Designing a nanobody against a RelE/ParE family toxin

A glutamate lies near the end of a helix on this bacterial RelE/ParE family toxin, part of a type II toxin-antitoxin system. Beside it, greasy helical side chains meet a strand whose backbone is available for hydrogen bonding. The structures and outcomes described here are all computed, and none is measured.

Target sequence: MKKLTPDVRRKVAAAILTLEEDPRPNGCKKLKDRDGYRIRVGDYRVIYEVFDRQLLVSVIELGHRSDVYD

Starting nanobody: QVQLQESGGGLVQAGGSLRLSCAASGGSISTYLMAWFRQAPGKAREFAAGINWSGDRTDYEDSVKGRFTISRDNAKNTMYLQMNSLKPEDTAVYYCAAIESRRGLYRLLAELYPYWGKGTQVTVSS

Predicted starting complex, target first:
């Protein structure tokens, strides 16, 4: 399990909680080869899915920008 | 600050049942997304079950669907995990986790939860 600093965890979590109100914010991108979206928070990417009919968000991956695995 | 304490772990034979509790103090869980994670020796901590703030949405890892039931009692400030039909592969330390969320977030990676219990050991013998 990758360990996040408390500051990074707070920033990433705050960005994710904002997705609850706006699941496609400026700077999000729809993933090319899989279902879902990504946003960037600092050096990290957050991969998430949106279920519009139920207004649900599922965060499924967290990646560091130095790790190339779109 | 919310503090979490798990209880209810123990040794049980395969096919048996246990009920875990996650009691919260220092704040109300009524606006919190809560989850159970488990960690077997030498393995990464993995999601087992989650429940949204109101309790009307639940989510389960495939390996526990139909056997585990997550629930919450906001009046008692406590979350539960009912584990039935236990298997040796369910042996792990079980952790409860919480984050404030009042809307549609229903699954979150372990790394992003700010509040955790100390864990309770569940051992299922064959």
């Amino acid at each position: 399990m990758k360990k996040l600093t408390p500051d990074v965890r707070r920033k990433v979590a705050a960005a994710i909680l904002t997705l609850e109100e706006d699941p496609r914010p400026n700077g999000c991108k729809k993933l090319k080869d899989r279902d879902g979206y990504r946003i960037r928070v600092g050096d990290y990417r957050v991969i998430y899915e949106v279920f519009d009919r139920q207004l649900l968000v599922s965060v499924i991956e967290l990646g560091h920008r130095s790790d190339v695995y779109d | 600050q919310v503090q979490l304490q798990e209880s209810g772990g123990g040794l049980v034979q395969a096919g048996g049942s246990l009920r875990l509790s996650c009691a919260a103090s220092g704040g109300s869980i009524s606006t919190y997304l809560m989850a159970w994670f488990r960690q077997a020796p030498g393995k990464a901590r993995e999601f087992a079950a989650g429940i949204n703030w109101s309790g009307d949405r639940t989510d389960y890892e495939d390996s526990v669907k139909g056997r585990f039931t997550i629930s919450r009692d906001n009046a008692k400030n406590t979350m539960y995990l009912q584990m039935n039909s236990l298997k040796p592969e369910d042996t792990a330390v079980y952790y409860c986790a919480a984050i404030e969320s009042r809307r549609g977030l229903y699954r979150l990676l372990a790394e992003l939860y700010p509040y955790w219990g100390k864990g309770t050991q569940v051992t299922v013998s064959s």

Residues are numbered sequentially along each chain, without an antibody numbering scheme. The starting binder works mainly through its CDR3 loop, which covers Ile16 and Glu20 on the target's helix and pairs with Val57 and Val59 on its strand.

The first trial is Leu109→Pro, at a CDR3 leucine that lies across target residues Val59 to Leu62. When it is introduced, predicted binding improves, and proline is kept. Pro109 touches only Val59, and neighbouring contacts shift, with binder Asp59 reaching target Leu56. The rigid ring may help shape the loop for the strand.

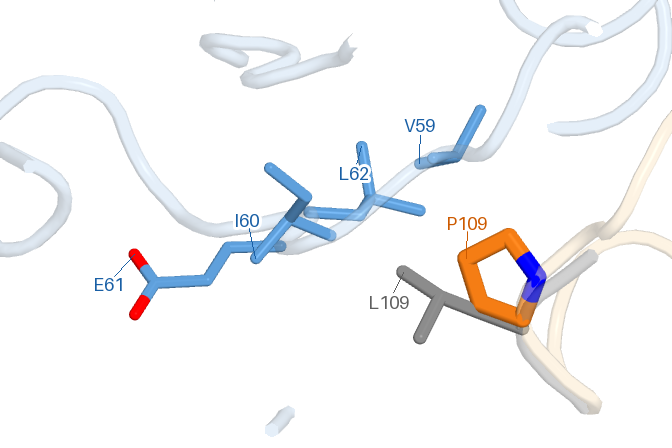
Leu109→Pro beside target Val59, Ile60, Glu61 and Leu62, with the old side chain gray, the new one orange and the target blue. In every panel, a dashed line is a polar contact in that particular model; a bond that most other predictions lack is treated as absent in the text.

Tyr113→Trp replaces a CDR3 residue that only grazes target Arg9. What it produces in the model is tighter binding, and it too is carried forward. Tryptophan makes no more contact than tyrosine, but binder Ile99 now meets target Leu17, while binder Arg103 loses its salt bridge to target Glu21. The benefit is probably indirect.

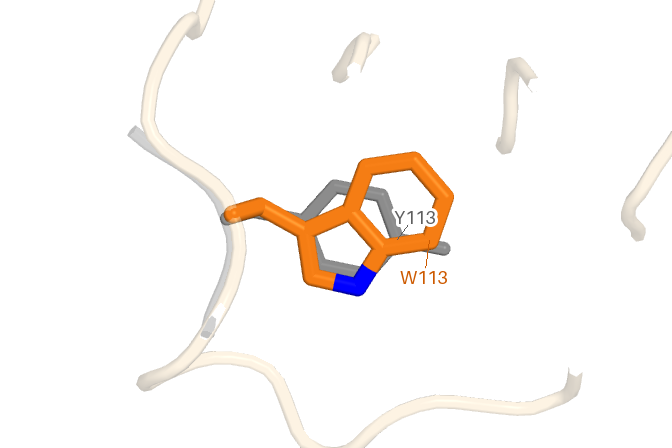
Tyr113→Trp, with no target residue close enough to be drawn.

Arg103→Gly removes a side chain now at the fringe of target Glu20. Computed binding strength seems level with the best design so far, which stays unchanged. Glycine remains marginal, and binder Ser101 settles against target Leu17. The arginine apparently contributes little.

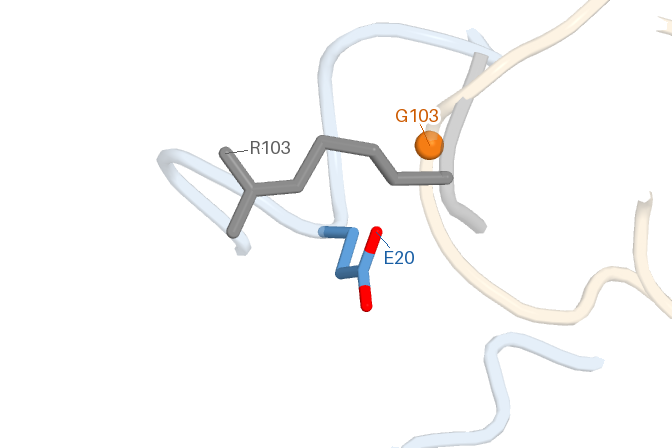
Arg103→Gly near target Glu20.

The next trial combines Gly104→Asn and Leu105→Ala. The glycine's backbone hydrogen-bonds to target Glu20, while the leucine rests on target Leu56 and pairs its backbone with Val57. It would seem that together they leave predicted affinity much lower. Asn104 keeps its hydrogen bond, but Ala105 shifts to target Leu17, and binder Arg57 and Asp59 leave the strand. Weakened anchoring is plausible, though either substitution could be responsible.

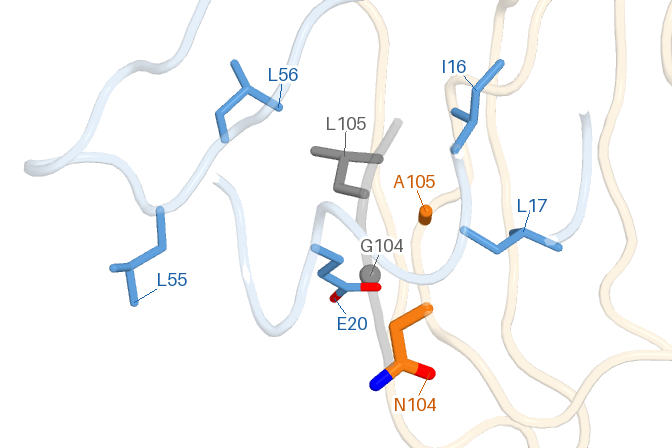
Gly104→Asn and Leu105→Ala among target Ile16, Leu17, Glu20, Leu55 and Leu56.

Leu105→Gly, made alone, changes that same leucine against target Leu56. With it, predicted binding declines sharply. No reliable pose emerges, so the explanation is tentative: glycine offers no hydrophobic packing and may loosen the backbone that pairs with the strand.

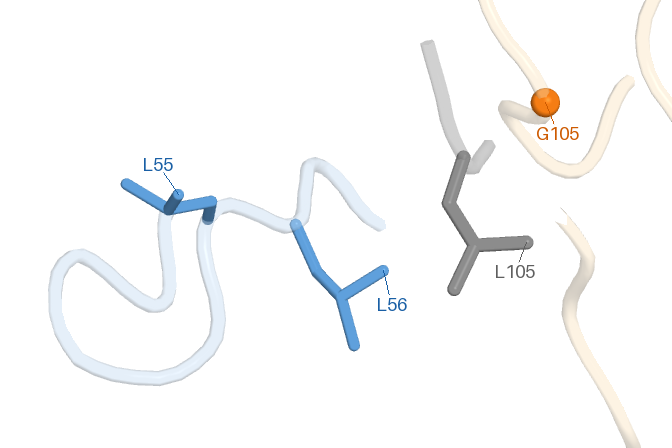
Leu105→Gly beside target Leu55 and Leu56.

Ser101→Lys lengthens a residue that just brushes target Leu17. The modelled result is much weaker binding, with the binder's placement uncertain. A long, charged side chain may fit poorly beside this greasy part of the helix.

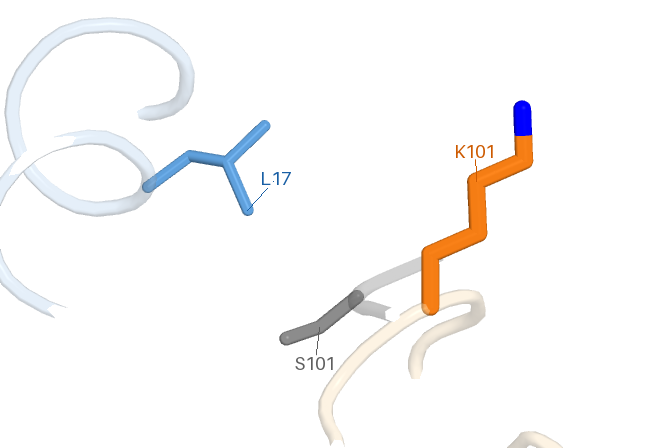
Ser101→Lys near target Leu17.

Arg57→His and Arg103→Lys come together. Binder Arg57, in CDR2, lies against target Leu55 and hydrogen-bonds to its backbone, whereas Arg103 skims target Glu20. Predicted binding strength seems lower than for the best design so far. His57 retains the packing without the hydrogen bond, and Lys103 forms a salt bridge with target Glu21. Since position 103 tolerates glycine, the lost bond is the likelier cause, though it is not isolated.

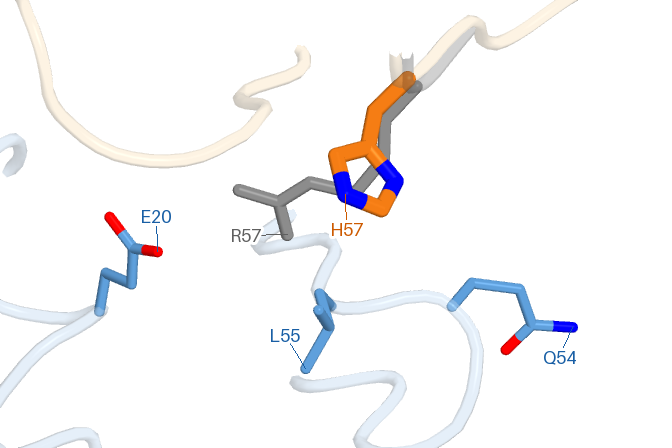
Arg57→His beside target Glu20, Gln54 and Leu55.

Gly104→Ser and Leu112→Lys alter the glycine bonded to target Glu20 and a leucine nestled against target Val12 and Leu62. The pair appears to leave computed affinity far lower, and the model cannot settle on a complex. Lysine would put charge into a hydrophobic patch, and serine could strain a turn suited to glycine.

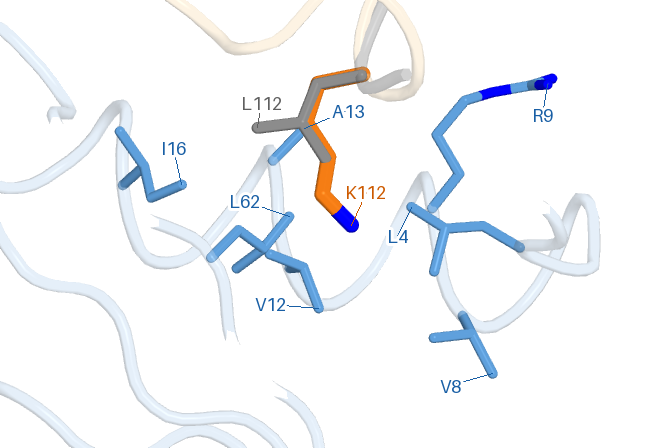
Leu112→Lys, laid onto the earlier design's pose, among target residues including Leu4, Val12, Ile16 and Leu62.

Arg103→Asn returns to the arginine at the edge of target Glu20. When it enters the best design so far, predicted binding holds about steady, and arginine is retained. Asparagine is equally peripheral, although binder Arg57 gains a salt bridge with Glu20. Again, the side chain at 103 seems to matter little.

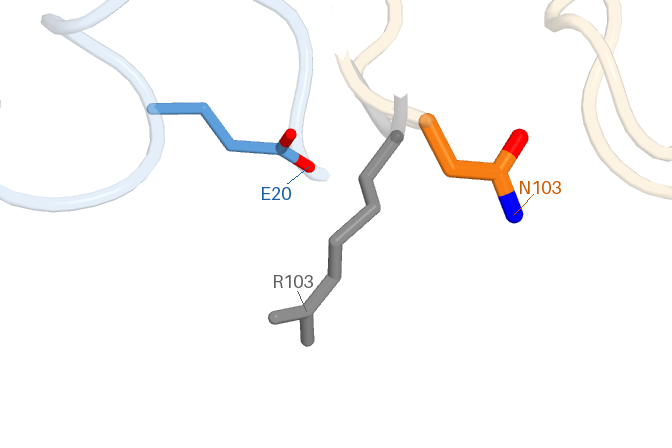
Arg103→Asn near target Glu20.

Ile99→Gln and Gly104→Asp change the binder's contacts with target Leu17 and Glu20, respectively. They produce far weaker computed binding and no dependable pose. Aspartate could repel the glutamate, and glutamine is a poorer partner for leucine, but their effects cannot be separated.

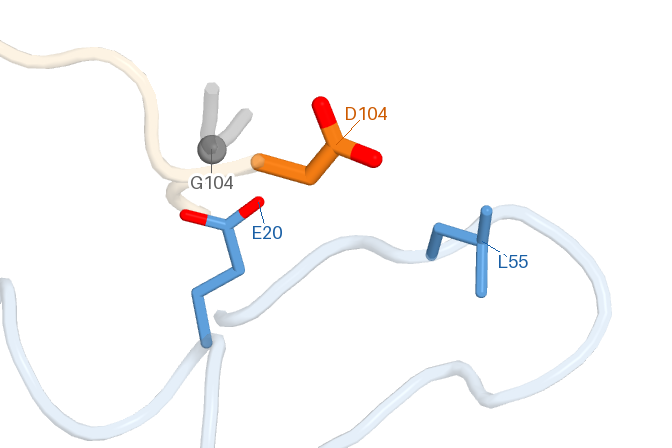
Gly104→Asp, laid onto the earlier design's pose, near target Glu20 and Leu55.

Leu108→Trp enlarges a residue in light contact with target Ile16, Leu17 and Val59. Modelled binding strength seems far below that of the best design so far. The pose is unresolved, but the indole ring may be too bulky for the space between helix and strand.

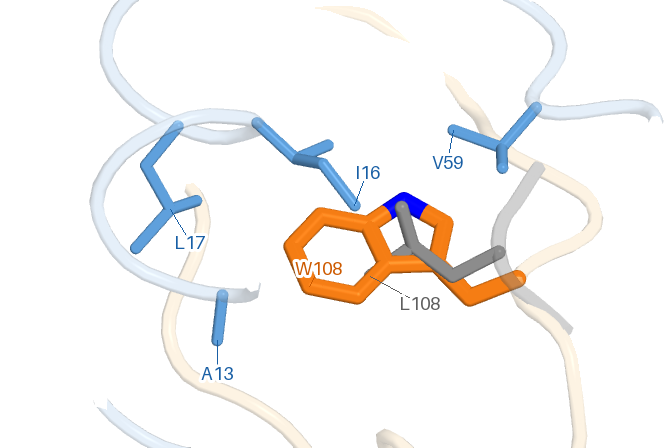
Leu108→Trp among target Ala13, Ile16, Leu17 and Val59.

Asp59→Asn and Ile99→Val modify binder residues resting on target Leu56 and Leu17, respectively. It would seem that they leave predicted affinity greatly reduced. Neither new residue holds a steady contact. Valine may be too short, and aspartate's charge may help organize CDR2, so even conservative changes could disturb the fit.

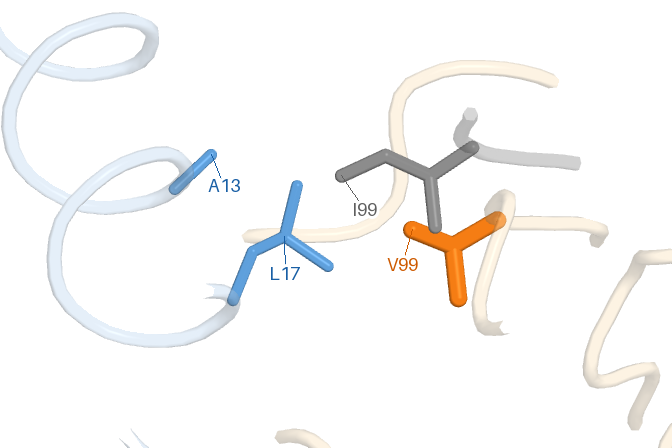
Ile99→Val near target Ala13 and Leu17.

Tyr106→Ser is paired with Pro114→Val. The tyrosine lies against target Ile16, Leu17, Glu20 and Val57 and hydrogen-bonds to the backbone of Leu17 and Glu20; the proline only grazes target Arg9. With both substitutions, predicted binding falls steeply, and no trustworthy pose is found. Serine can supply neither the ring's packing nor its reach, though losing proline may also unsettle the loop.

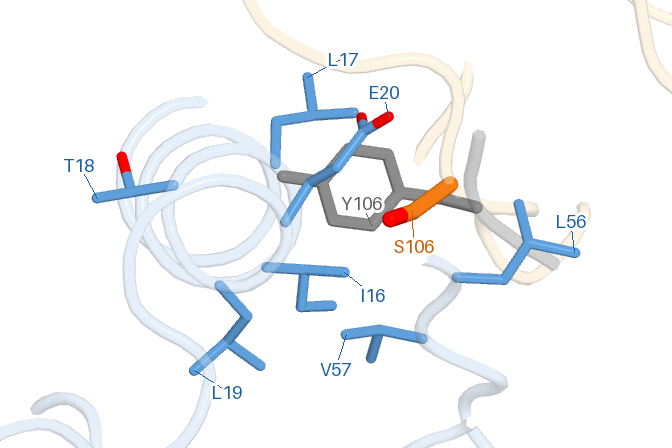
Tyr106→Ser among target residues including Ile16, Leu17, Glu20 and Val57.

Arg107→His changes a residue that leans on target Ser58 and pairs its backbone with target Val57 and Val59. What follows in the model is much weaker binding, without a well-defined complex. Histidine could make the same backbone bonds in principle, so its shorter, stiffer side chain may be the difficulty.

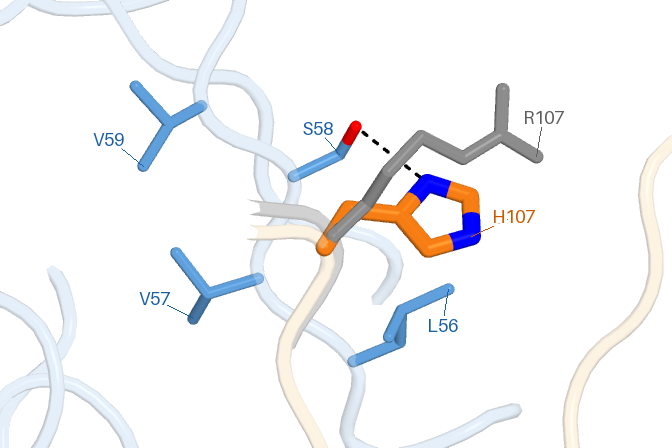
Arg107→His along target Leu56, Val57, Ser58 and Val59.

Asp59→Val and Trp113→Phe replace the binder's aspartate on target Leu56 and its tryptophan near target Arg9. Computed binding strength seems lower than for the best design so far. The new valine has no lasting contact, and Phe113 stays peripheral. Binder Arg57 loses target Leu55 and binder Ile99 loses target Leu17, suggesting a shift in both loops that either substitution might cause.

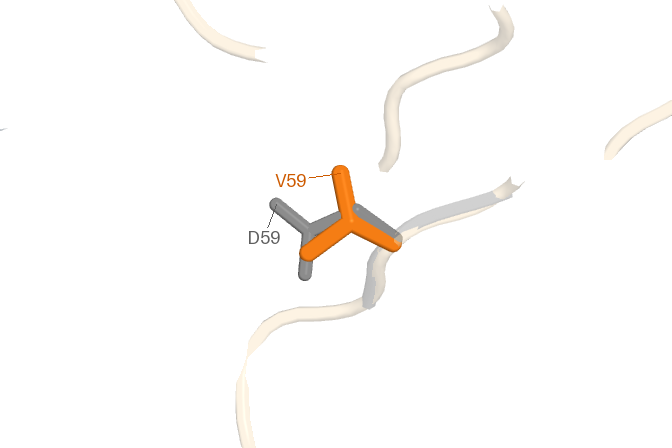
Asp59→Val, with the old binder laid onto the new pose and no target residue close enough to be drawn.

Pro109→Phe exchanges the proline resting on target Val59. This appears to leave predicted affinity much lower, with the docking left in doubt. Proline also outperforms leucine here, so a compact, constrained residue probably suits this position better than added hydrophobic bulk.

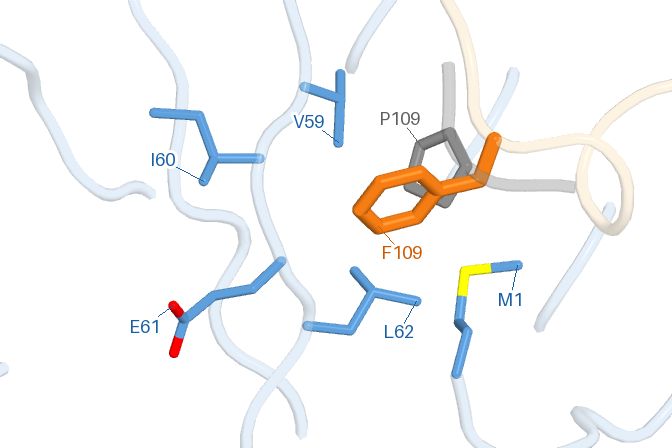
Pro109→Phe near target Met1, Val59, Ile60, Glu61 and Leu62.

Trp53→Ser and Ser54→Asn alter CDR2 residues that have no steady contact with the target. When they are introduced, predicted binding improves greatly, and both are kept. Neither new residue engages the target, but binder Tyr106 gains a further hydrogen bond to target Glu20. The loops may settle differently, though the contacts do not explain so large a gain or show which substitution supplies it.

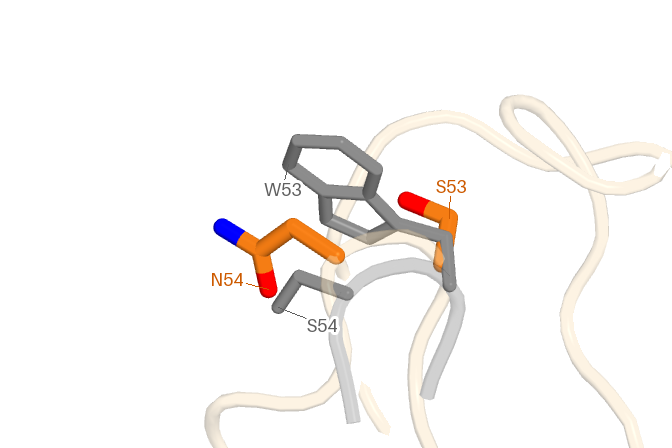
Trp53→Ser and Ser54→Asn, with no target residue close enough to be drawn.

Arg57→Ile replaces the binder arginine that packs and hydrogen-bonds at target Leu55. The computed effect is far weaker binding. Isoleucine moves to target Leu56, binder Asp59 and Leu105 both lose that leucine, and binder Ile99 leaves target Leu17. New contacts with target Glu20 and Glu21 do not compensate. As with histidine, the missing hydrogen bond suggests that arginine helps align the binder on the strand.

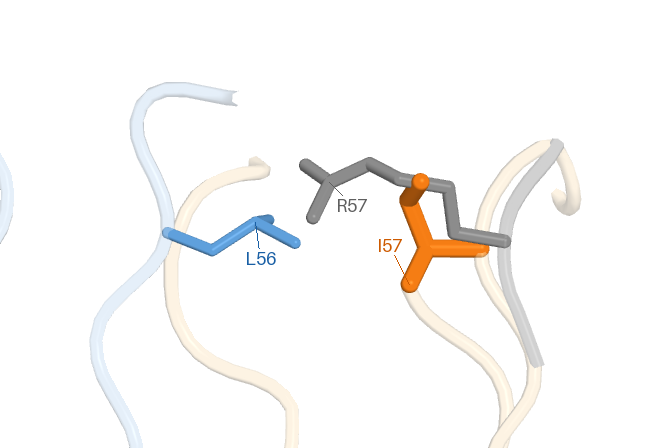
Arg57→Ile near target Leu56, with the old binder laid onto the new pose.

The best design overall carries Trp53→Ser, Ser54→Asn, Leu109→Pro and Tyr113→Trp. It is predicted to bind far better than the starting nanobody, and its interface is modelled with confidence.

Final sequence: QVQLQESGGGLVQAGGSLRLSCAASGGSISTYLMAWFRQAPGKAREFAAGINSNGDRTDYEDSVKGRFTISRDNAKNTMYLQMNSLKPEDTAVYYCAAIESRRGLYRLPAELWPYWGKGTQVTVSS

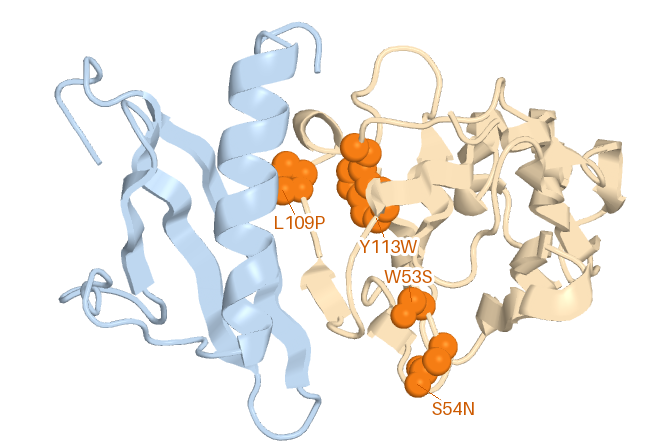
The final complex, with the target pale blue, the binder pale orange and side chains that differ from the start as orange spheres.

The predictions favor a binder that grips strand and helix together. On the strand, binder Leu105 and Arg107 pair their backbones with target Val57 and Val59, compact Pro109 rests on Val59, and binder Arg57 and Asp59 hold target Leu55 and Leu56. On the helix, Tyr106 provides an aromatic ring and hydrogen bonds around target Ile16, Leu17 and Glu20, while hydrophobic Ile99 and Leu112 cover target Leu17 and Val12. Gly104 bonds to target Glu20, though it, like Ile99, Tyr106, Leu112 and Asp59, is tested only in combination.

Position 103 accepts glycine or asparagine, and the predictions favor Trp113 and the Ser53 and Asn54 pair despite little or no direct contact. They disfavor large aromatics at 108 and 109, lysine at 101, trimming Leu105, and replacing arginine with shorter side chains at 57 or 107.